The nanobody reviewed here covered a patch on an acetyltransferase family protein from Eubacteriales. That surface ran from neighboring helices across a loop to the strand at the target's C-terminus, mixing aliphatic side chains, charged residues and exposed backbone. Nothing was measured: every structure was computed, and every effect on binding reflects how a model judged the predicted interface.

Target sequence: MKFEIKHFSDLTSSEVYSIARVRANVFILEQNILDEEDLDGIDLDAYHVFLKDEDIIAYCRILKPGAAYKDASIGRVLVAKEHRKKGIAEKMMIEAVKFIFEEMNENSITISAQEYVSRLYESIGFVKIGEVYDEVGIPHIKMTLVK

Starting nanobody: QVQLVESGGGSVQAGGSLRLSCAASGNISSISVMGWFRQAPGKEREGVAALNTKLGLTYYADSVKGRFTVSLDNAKNTVYLQMNSLKPEDTALYYCAAASYFKDGDYGGLSNYQYWGQGTQVTVSA

The predicted pose of the binder on its target:
Amino acid sequence: MKFEIKHFSDLTSSEVYSIARVRANVFILEQNILDEEDLDGIDLDAYHVFLKDEDIIAYCRILKPGAAYKDASIGRVLVAKEHRKKGIAEKMMIEAVKFIFEEMNENSITISAQEYVSRLYESIGFVKIGEVYDEVGIPHIKMTLVK
Amino acid sequence: QVQLVESGGGSVQAGGSLRLSCAASGNISSISVMGWFRQAPGKEREGVAALNTKLGLTYYADSVKGRFTVSLDNAKNTVYLQMNSLKPEDTALYYCAAASYFKDGDYGGLSNYQYWGQGTQVTVSA
């Protein structure tokens, strides 16, 4: 299973289109998140993690420290509906965390996780901080991982 | 569930070395951390070393840093504790432990571990 990790400046135009499409399909069409822009301008200085099998079947976005939190962050985590429950998200998150620690030389990661997925992140080493809160109509919890 | 079987305990003179093994079996794909704890006579059980099985991150108690090394053989589902430069103070019953998730990030916290082995005795004579 080969995940690609590319800074925005290294994406091909086809990859940019494919990332935008899969995020729209999952976050807008499936999850009905309409009250915030998915393409938020932060993409331009982010690392994009994806798995392709003709189309993108799994994706997440790595943010540098200071973009969302003091720490580096991971967001926009998705697996295409027909590919779920096969351990792909866990493997992708492990690769993203390793990239943050080993290639970006960061020591801490903070994420805002949809609550129903928090057990997955706990199995990797993330811990919950604070209380559950609403974000875009979906319960979320902040989580952190320290090296 | 998950079963843990320790081996490798024994007696050694101060300055010596021992290698403990903990073989895991059962539903091992659910295990995210494996660790070593010890309990000396009259003392509370304490964390010694641990390893995040997904990321390879390690934890060591201050009293063993530089002397003990934890490692994982994924093919055998076995975690090792290599103990070098042993001191009489290291004499204890050593337990292997495992957890499927991280409650608070405290790798040395007893309450974070769901599965426990029976323990193996390490005795270090002066």
């Amino acid at each position: 299973m080969k995940f690609e990790i590319k800074h925005f400046s290294d994406l091909t135009s086809s990859e940019v289109y494919s990332i935008a499409r899969v995020r729209a399909n999952v976050f807008i069409l499936e999850q009905n998140i309409l009250d915030e822009e998915d393409l938020d301008g932060i993409d331009l200085d982010a690392y994009h993690v994806f798995l392709k099998d003709e189309d993108i079947i799994a994706y997440c976005r790595i943010l540098k420290p200071g973009a969302a939190y003091k720490d580096a962050s991971i967001g926009r985590v998705l697996v295409a509906k027909e590919h779920r429950k096969k351990g792909i998200a866990e493997k992708m998150m492990i690769e993203a965390v390793k990239f943050i620690f080993e290639e970006m030389n960061e020591n801490s990661i903070t994420i805002s996780a949809q609550e129903y997925v928090s057990r997955l992140y706990e199995s990797i080493g993330f811990v919950k901080i604070g209380e559950v809160y609403d974000e875009v109509g979906i319960p979320h919890i902040k989580m952190t991982l320290v090296k | 569930q998950v079963q843990l079987v320790e081996s490798g305990g024994g007696s050694v003179q101060a300055g010596g070395s021992l290698r403990l093994s903990c073989a895991a079996s059962g539903n091992i794909s659910s295990i995210s951390v494996m660790g070593w704890f010890r309990q000396a006579p009259g003392k509370e059980r304490e964390g010694v070393a641990a390893l995040n099985t997904k990321l390879g991150l390690t934890y060591y108690a201050d009293s063993v840093k530089g002397r003990f090394t934890v490692s994982l053989d994924n093919a055998k589902n076995t975690v090792y504790l290599q103990m070098n430069s042993l001191k009489p103070e290291d004499t204890a019953l050593y337990y292997c432990a495992a957890a499927s998730y991280f409650k608070d990030g405290d790798y040395g916290g007893l309450s974070n571990y769901q599965y426990w082995g029976q323990g193996t005795q390490v005795t270090v004579s002066a």

Residues are numbered sequentially along each chain, not by an antibody scheme. In the starting model, the binder's CDR1 met target Ser123 through Ser32. In CDR2, Asn52 hydrogen-bonded to the backbone of target Ile124, Lys54 formed a salt bridge with target Glu90, Leu55 lay against hydrophobic residues, and Leu57 reached target Lys147. In CDR3, Tyr101 and Phe102 followed the target from Glu122 to Gly125.

Every edit was to the binder. Each mutant was built on and compared with the reference, meaning the best design up to that point.

## Mutant 1: position 105

The edit p.Gly105Asn put a polar side chain on a CDR3 residue that had only grazed target Val127. My guess from the prediction is that it strengthened binding, and this mutant became the reference.

Asn105 hydrogen-bonded to target Thr144 and rested against Val146. A neutral amide can both donate and accept hydrogen bonds, which probably suited the edge of this strand. Elsewhere, binder Lys54 replaced Ser32 as the partner of the target's Ser123 backbone, while binder Phe102 drew away from target Ile124 and Gly125.

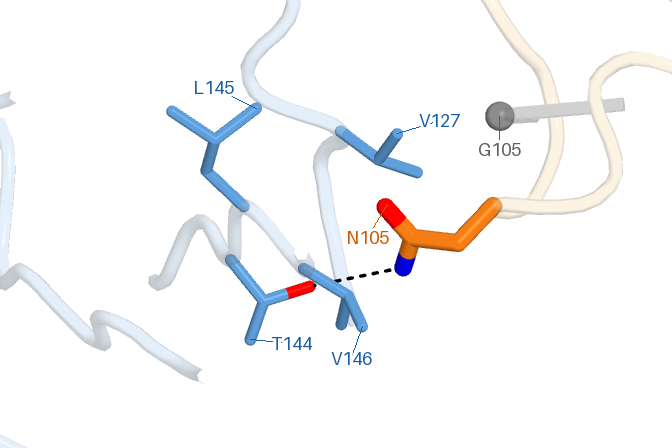
The edit p.Gly105Asn beside target Val127, Thr144, Leu145 and Val146, with the old residue in gray, the new side chain in orange and target residues in blue. Here and below, any dashes link polar atoms that lie close in one sampled model; the text goes by what most predictions agree on, which may be fewer bonds.

## Mutant 2: positions 31 and 104

The pair p.Ile31Tyr + p.Asp104Glu changed marginal residues: Ile31 in CDR1 had brushed target Ser123, and Asp104 in CDR3 had brushed target Val127. Predicted binding strength seemed level with the reference, so neither edit was kept.

Tyr31 found no lasting partner, and Glu104 stayed as peripheral as the aspartate. Both longer side chains presumably had room because they lay outside the close-fitting interface.

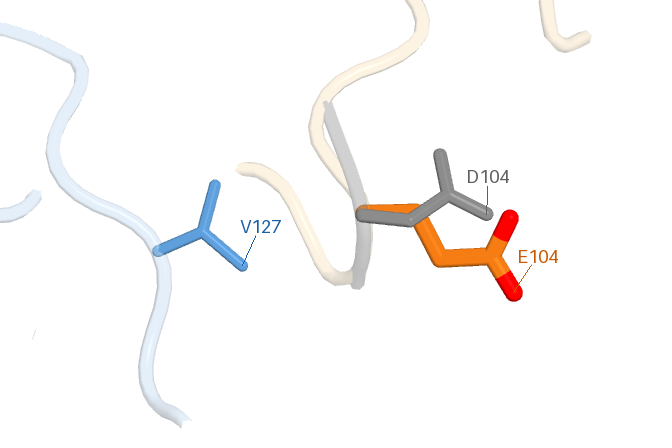
The edit p.Asp104Glu near target Val127.

## Mutant 3: positions 32, 55 and 101

The combination p.Ser32Gly + p.Leu55Gly + p.Tyr101Phe altered every CDR. Ser32 had leaned on target Ser123 and Ile124, Leu55 on Ile94, Val97, Ile124 and Leu145, and Tyr101 on Glu122. In the model, these edits appeared to render the binder far less potent at binding the target, and they were discarded.

The nanobody adopted a different pose. Gly32 had no stable contact, and the Gly55 backbone hydrogen-bonded to the target's own Asn105. Phe101 made a backbone hydrogen bond to target Tyr47 and lay among Tyr47, Phe99, Glu103 and Met104. Stripping leucine from a hydrophobic patch was a plausible cause, though the edits were not separated.

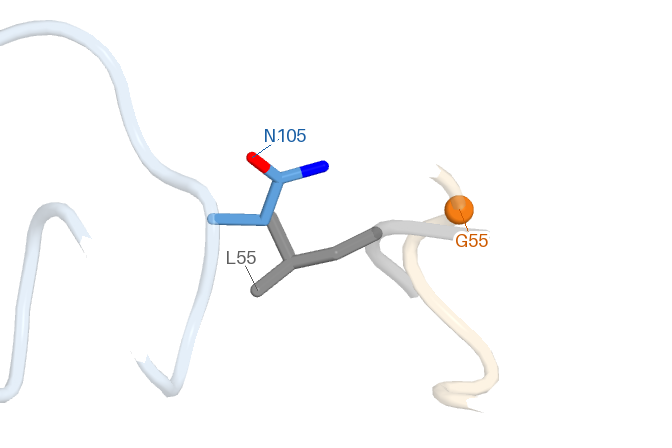
The edit p.Leu55Gly with target Asn105, the old binder laid onto the new pose.

## Mutant 4: positions 100 and 104

With p.Ser100Ile + p.Asp104Tyr, larger side chains replaced CDR3 residues that had skimmed the target, Ser100 at Glu122 and Ser123, and Asp104 at Val127. I read the prediction as leaving binding essentially unchanged, and the reference stayed.

Ile100 and Tyr104 remained just as loosely engaged. The added hydrophobic surface probably earned nothing because little of it was buried against the target.

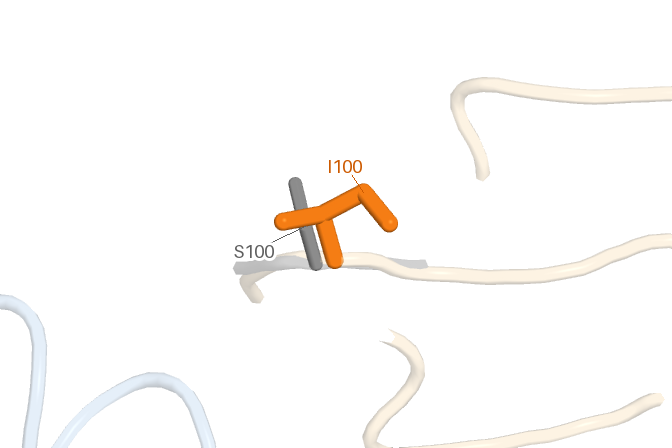
The edit p.Ser100Ile, with no target residue close enough to be drawn.

## Mutant 5: positions 29, 54 and 105

Next came p.Ser29Arg + p.Lys54Ile + p.Asn105Gly. Ser29 in CDR1 had been at the fringe of target Glu90 and Ser123. Lys54 had paired with target Glu90, lain along Ile94 and hydrogen-bonded to the Ser123 backbone, while Asn105 had held target Thr144 and Val146. Computed binding seemed far weaker than for the reference, and the mutant was dropped.

The model could not place this binder reliably, so there were no new contacts to read. Isoleucine cannot supply lysine's salt bridge or side-chain hydrogen bond, and glycine undid the earlier gain at 105. Both losses may have contributed, and the role of Arg29 was unknown.

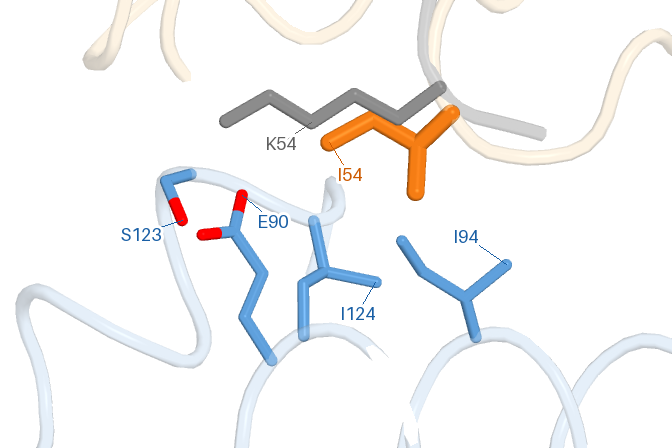
The edit p.Lys54Ile with target Glu90, Ile94, Ser123 and Ile124.

## Mutant 6: positions 100, 102 and 107

The edits p.Ser100Val + p.Phe102Leu + p.Tyr107Arg all fell in CDR3. Ser100 had skimmed target Glu122 and Ser123, Phe102 now only grazed Val127, and Tyr107 had no consistent partner. Together they were predicted to render the binder far more potent at binding the target, and all were carried into the new reference.

Leu102 settled against target Gly125 and Val127, and Arg107 hydrogen-bonded to the backbone of target Val146. Val100 remained peripheral. Binder Asn105 also reached target Val127, while Leu55 left target Leu145. Leucine probably fitted the surface beside the glycine better than a rigid ring, and arginine offered a long-reaching donor, but no single edit could be credited.

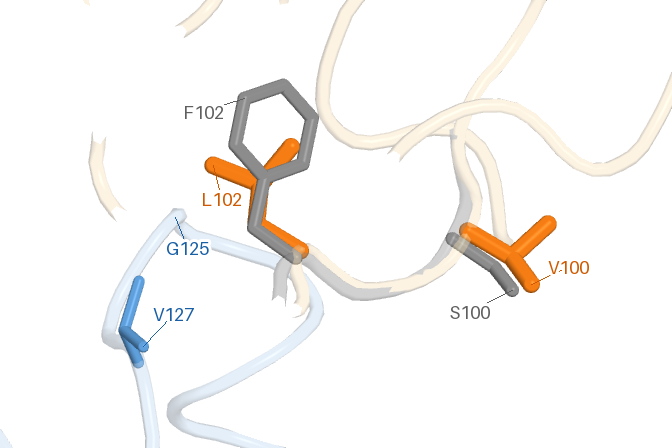
The edits p.Phe102Leu and p.Ser100Val with target Gly125 and Val127.

## Mutant 7: positions 100, 104 and 105

In p.Val100Gly + p.Asp104Thr + p.Asn105Asp, Val100 and Asp104 had been marginal, near target Glu122 and Ser123 and near Val127 respectively. Asn105 had rested on target Val127 and Val146. My guess from the model is that the combination greatly weakened binding, and it was not kept.

No dependable pose emerged. Aspartate would have brought a charge next to the valines while removing the amide's donor, and glycine may have loosened CDR3. Either explanation remained an inference.

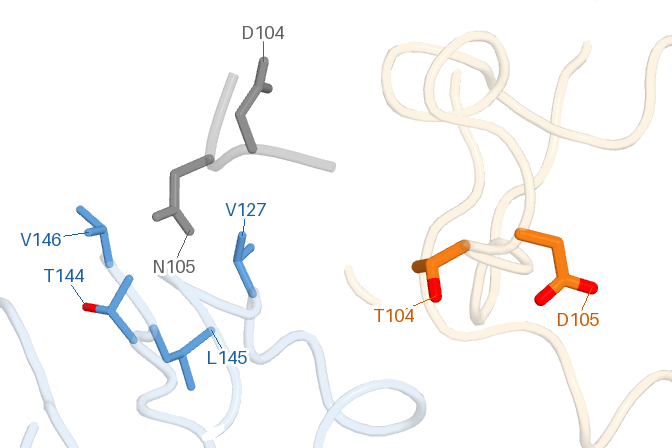
The edits p.Asn105Asp and p.Asp104Thr with target Val127, Thr144, Leu145 and Val146, the mutant laid onto the earlier design's pose.

## Mutant 8: position 102

The single edit p.Leu102Tyr replaced the CDR3 leucine lying on target Gly125 and Val127. Predicted binding strength seemed far lower than for the reference, so leucine stayed.

Tyr102 kept Val127 but lost Gly125, and binder Asn105 slipped off target Val127. Phenylalanine had also sat loosely here in the previous reference, suggesting that an aromatic ring fitted this spot less well than leucine.

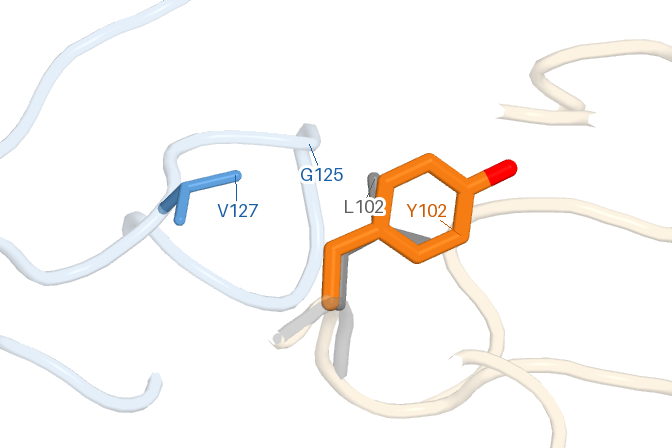
The edit p.Leu102Tyr with target Gly125 and Val127.

## Mutant 9: positions 104 and 114

The pair p.Asp104Ser + p.Gln114Lys made CDR3 more positive. Asp104 had brushed target Val127, and Gln114 had made no regular contact. By prediction, these edits may have rendered the binder less potent at binding the target, and the reference was retained.

Neither new residue gained a partner. Binder Leu102 lost target Gly125, and target Ile124 passed from binder Leu55 to Lys54. Any effect was therefore probably indirect, and this mutant alone could not assign it to either edit.

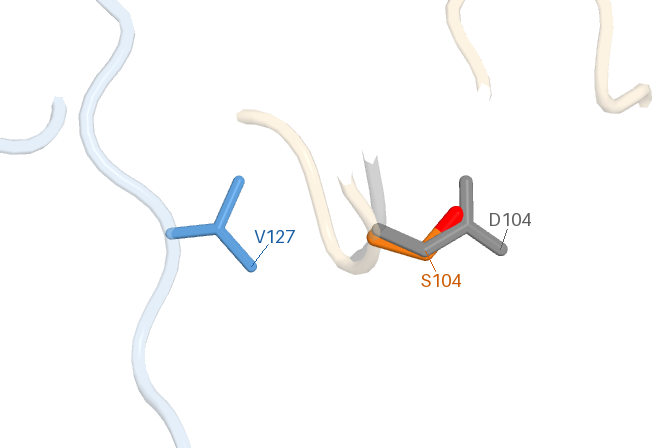
The edit p.Asp104Ser near target Val127.

## Mutant 10: positions 55, 100 and 105

The set p.Leu55Tyr + p.Val100Ser + p.Asn105Arg spanned CDR2 and CDR3. Leu55 had nestled against target Ile94, Val97 and Ile124, Val100 had skimmed Glu122 and Ser123, and Asn105 had lain on Val127 and Val146. I took the prediction to mean much weaker binding, and none of the edits was kept.

The model settled on no trustworthy arrangement. Serine at 100 had been compatible with this site earlier, so crowding by Tyr55 or Arg105 seemed the likelier cause.

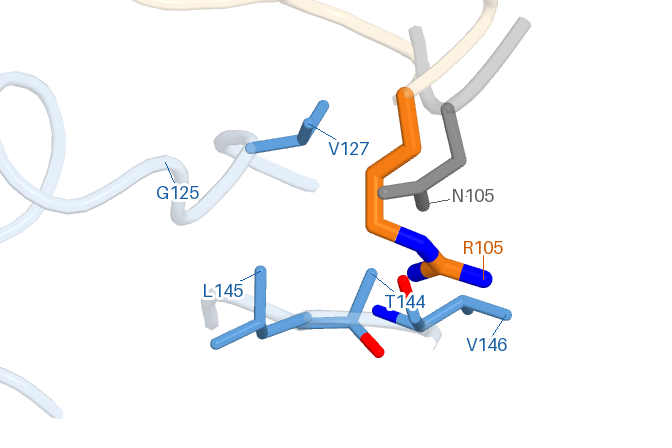
The edit p.Asn105Arg with target Gly125, Val127, Thr144, Leu145 and Val146, the mutant laid onto the earlier design's pose.

## Mutant 11: position 104

Here p.Asp104Ser stood alone, removing the carboxylate at the edge of target Val127. Computed binding strength seemed about level with the reference, which was left as it was.

Ser104 was equally peripheral. Target Ile124 again passed from binder Leu55 to Lys54, so that shift apparently cost little. Along with the glutamate and tyrosine mutants, this suggested a tolerant position.

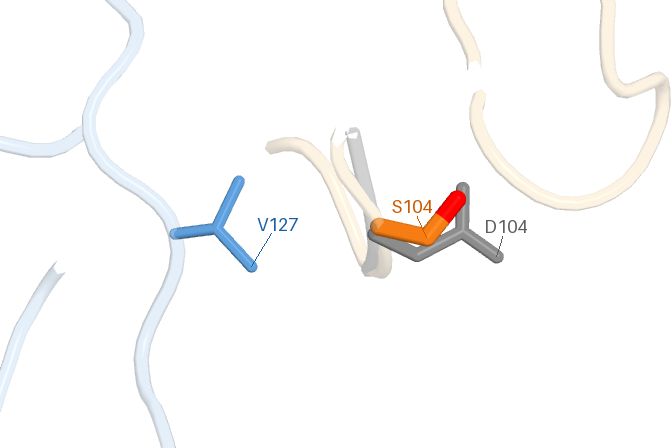
The edit p.Asp104Ser beside target Val127.

## Mutant 12: position 114

The edit p.Gln114Lys was also made alone, at a CDR3 residue with no persistent target contact. It was predicted to render the binder less potent at binding the target, so glutamine stayed.

Lys114 did not engage the target either. The Ile124 handover recurred, binder Leu55 regained target Leu145, and binder Leu102 again lost target Gly125. This edit probably accounted for the decline in mutant 9, perhaps by shifting CDR3, although the contacts did not show how.

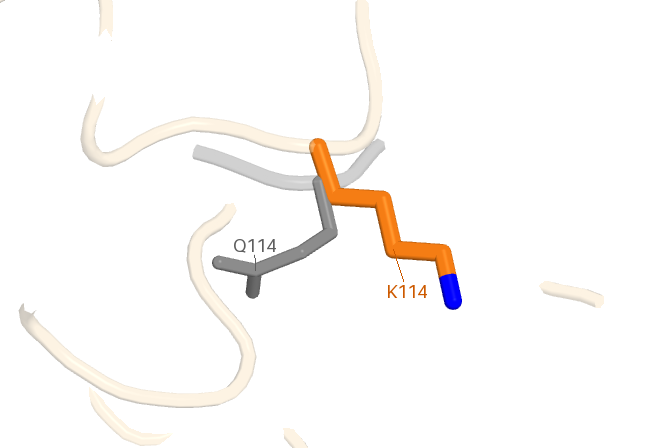
The edit p.Gln114Lys, with no target residue near enough to be drawn.

## Mutant 13: positions 102, 104 and 105

The combination p.Leu102Phe + p.Asp104Thr + p.Asn105Asp changed the CDR3 residues around target Val127. Leu102 had covered it along with Gly125, Asp104 had brushed it, and Asn105 had touched it along with Val146. My guess from the prediction is that binding weakened sharply, and the mutant was set aside.

Phe102 and Thr104 only grazed Val127, and Asp105 kept just Val146. The loose phenylalanine agreed with the earlier aromatic residues at 102, but Thr104 and Asp105 had also appeared in mutant 7, so the cause could not be isolated.

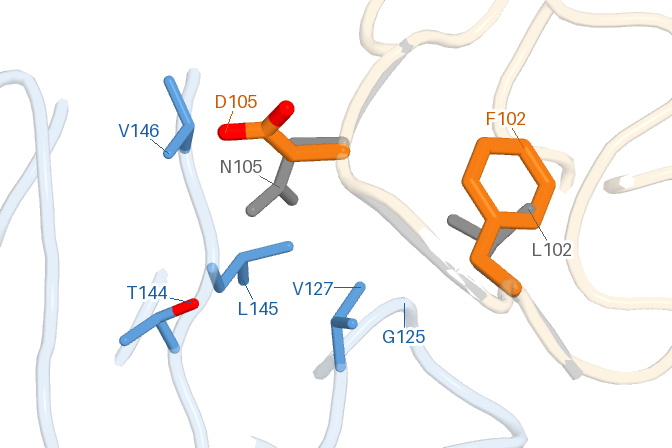
The edits p.Asn105Asp and p.Leu102Phe with target Gly125, Val127, Thr144, Leu145 and Val146.

## Mutant 14: position 55

The edit p.Leu55Phe enlarged the CDR2 residue seated against target Ile94, Val97 and Ile124. Modelled binding strength seemed far lower than for the reference, and leucine was retained.

Phe55 kept those neighbors and added target Lys98 and Leu145. Binder Ser32 and Lys54 both reached target Ile124, but Lys54 lost its hydrogen bond to the Ser123 backbone. Broader contact thus did not mean a better fit, and the ring may have nudged CDR2 out of position. A preference for leucine's size and shape would also fit the glycine and tyrosine mutants.

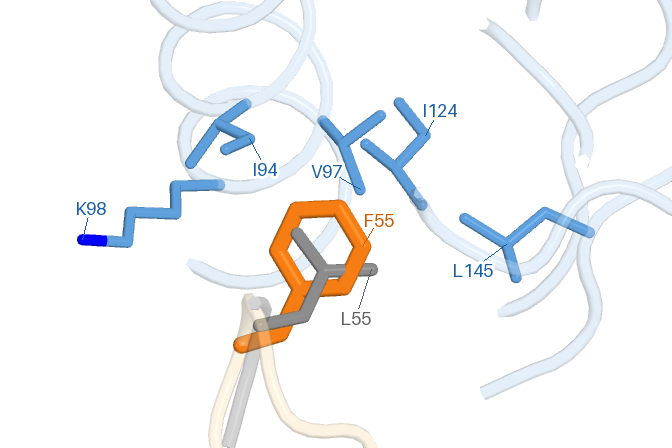
The edit p.Leu55Phe with target Ile94, Val97, Lys98, Ile124 and Leu145.

## Mutant 15: positions 28 and 108

The pair p.Ile28Val + p.Gly108Leu changed residues in CDR1 and CDR3, neither of which had held onto the target. The prediction suggested that these edits rendered the binder more potent at binding it, and both entered the reference.

Val28 and Leu108 also stayed clear of the target, and binder Asn105 lost target Val127. The contacts did not explain the gain. Replacing glycine might have steadied CDR3, but neither edit was tested alone.

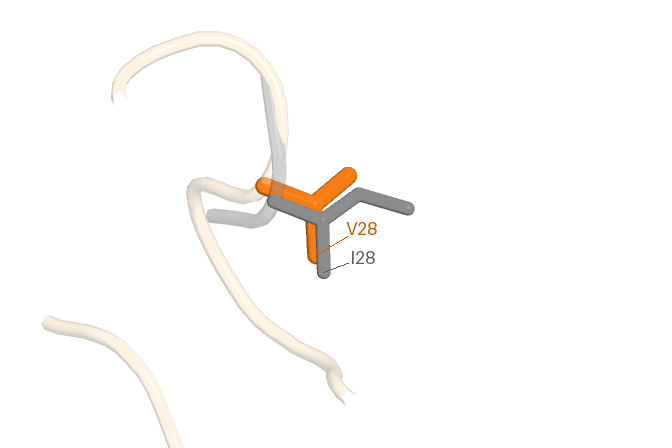
The edit p.Ile28Val, with no target residue within drawing range.

## The resulting design

Mutant 15 was the best overall, with a confidently modelled interface and predicted binding far stronger than the starting nanobody's. It carried p.Ile28Val + p.Ser100Val + p.Phe102Leu + p.Gly105Asn + p.Tyr107Arg + p.Gly108Leu.

Final sequence: QVQLVESGGGSVQAGGSLRLSCAASGNVSSISVMGWFRQAPGKEREGVAALNTKLGLTYYADSVKGRFTVSLDNAKNTVYLQMNSLKPEDTALYYCAAAVYLKDNDRLGLSNYQYWGQGTQVTVSA

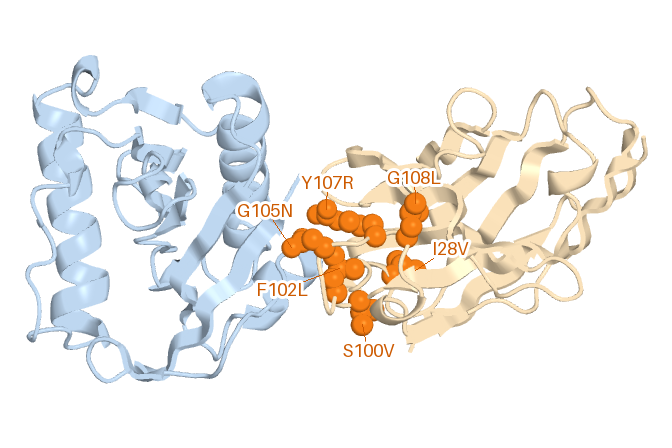
The whole final complex, with the target in pale blue, the binder in pale orange and side chains that differ from the start as orange spheres.

## What the target wanted

The predictions favored leucine at binder positions 55 and 102, the first against target Ile94, Val97 and Ile124, the second against Gly125 and Val127. Around these, they favored hydrogen-bonding side chains: a neutral amide at 105 and, as part of a combined change, arginine at 107. Both bonded to the backbone of target Val146 in the final model. Lysine at 54 supplied a positive charge for target Glu90 and a donor for the Ser123 backbone.

Supporting contacts, not tested individually, joined binder Ser32 to target Ser123, Asn52 to the Ile124 backbone, the Val100 backbone to Arg119, and Tyr101 to Glu122. Binder Leu57 and Tyr59 lay against target Lys147, with Leu57 also meeting Phe101.

The clearest changes to avoid were phenylalanine at 55, tyrosine at 102 and lysine at 114, each unfavorable on its own. Removing Lys54 or placing a charge at 105 also accompanied large predicted losses, though only in combinations, while position 104 accepted varied side chains without benefit. Overall, the predictions favored moderate aliphatic side chains on the target's hydrophobic spots and well-placed donors for its exposed backbone.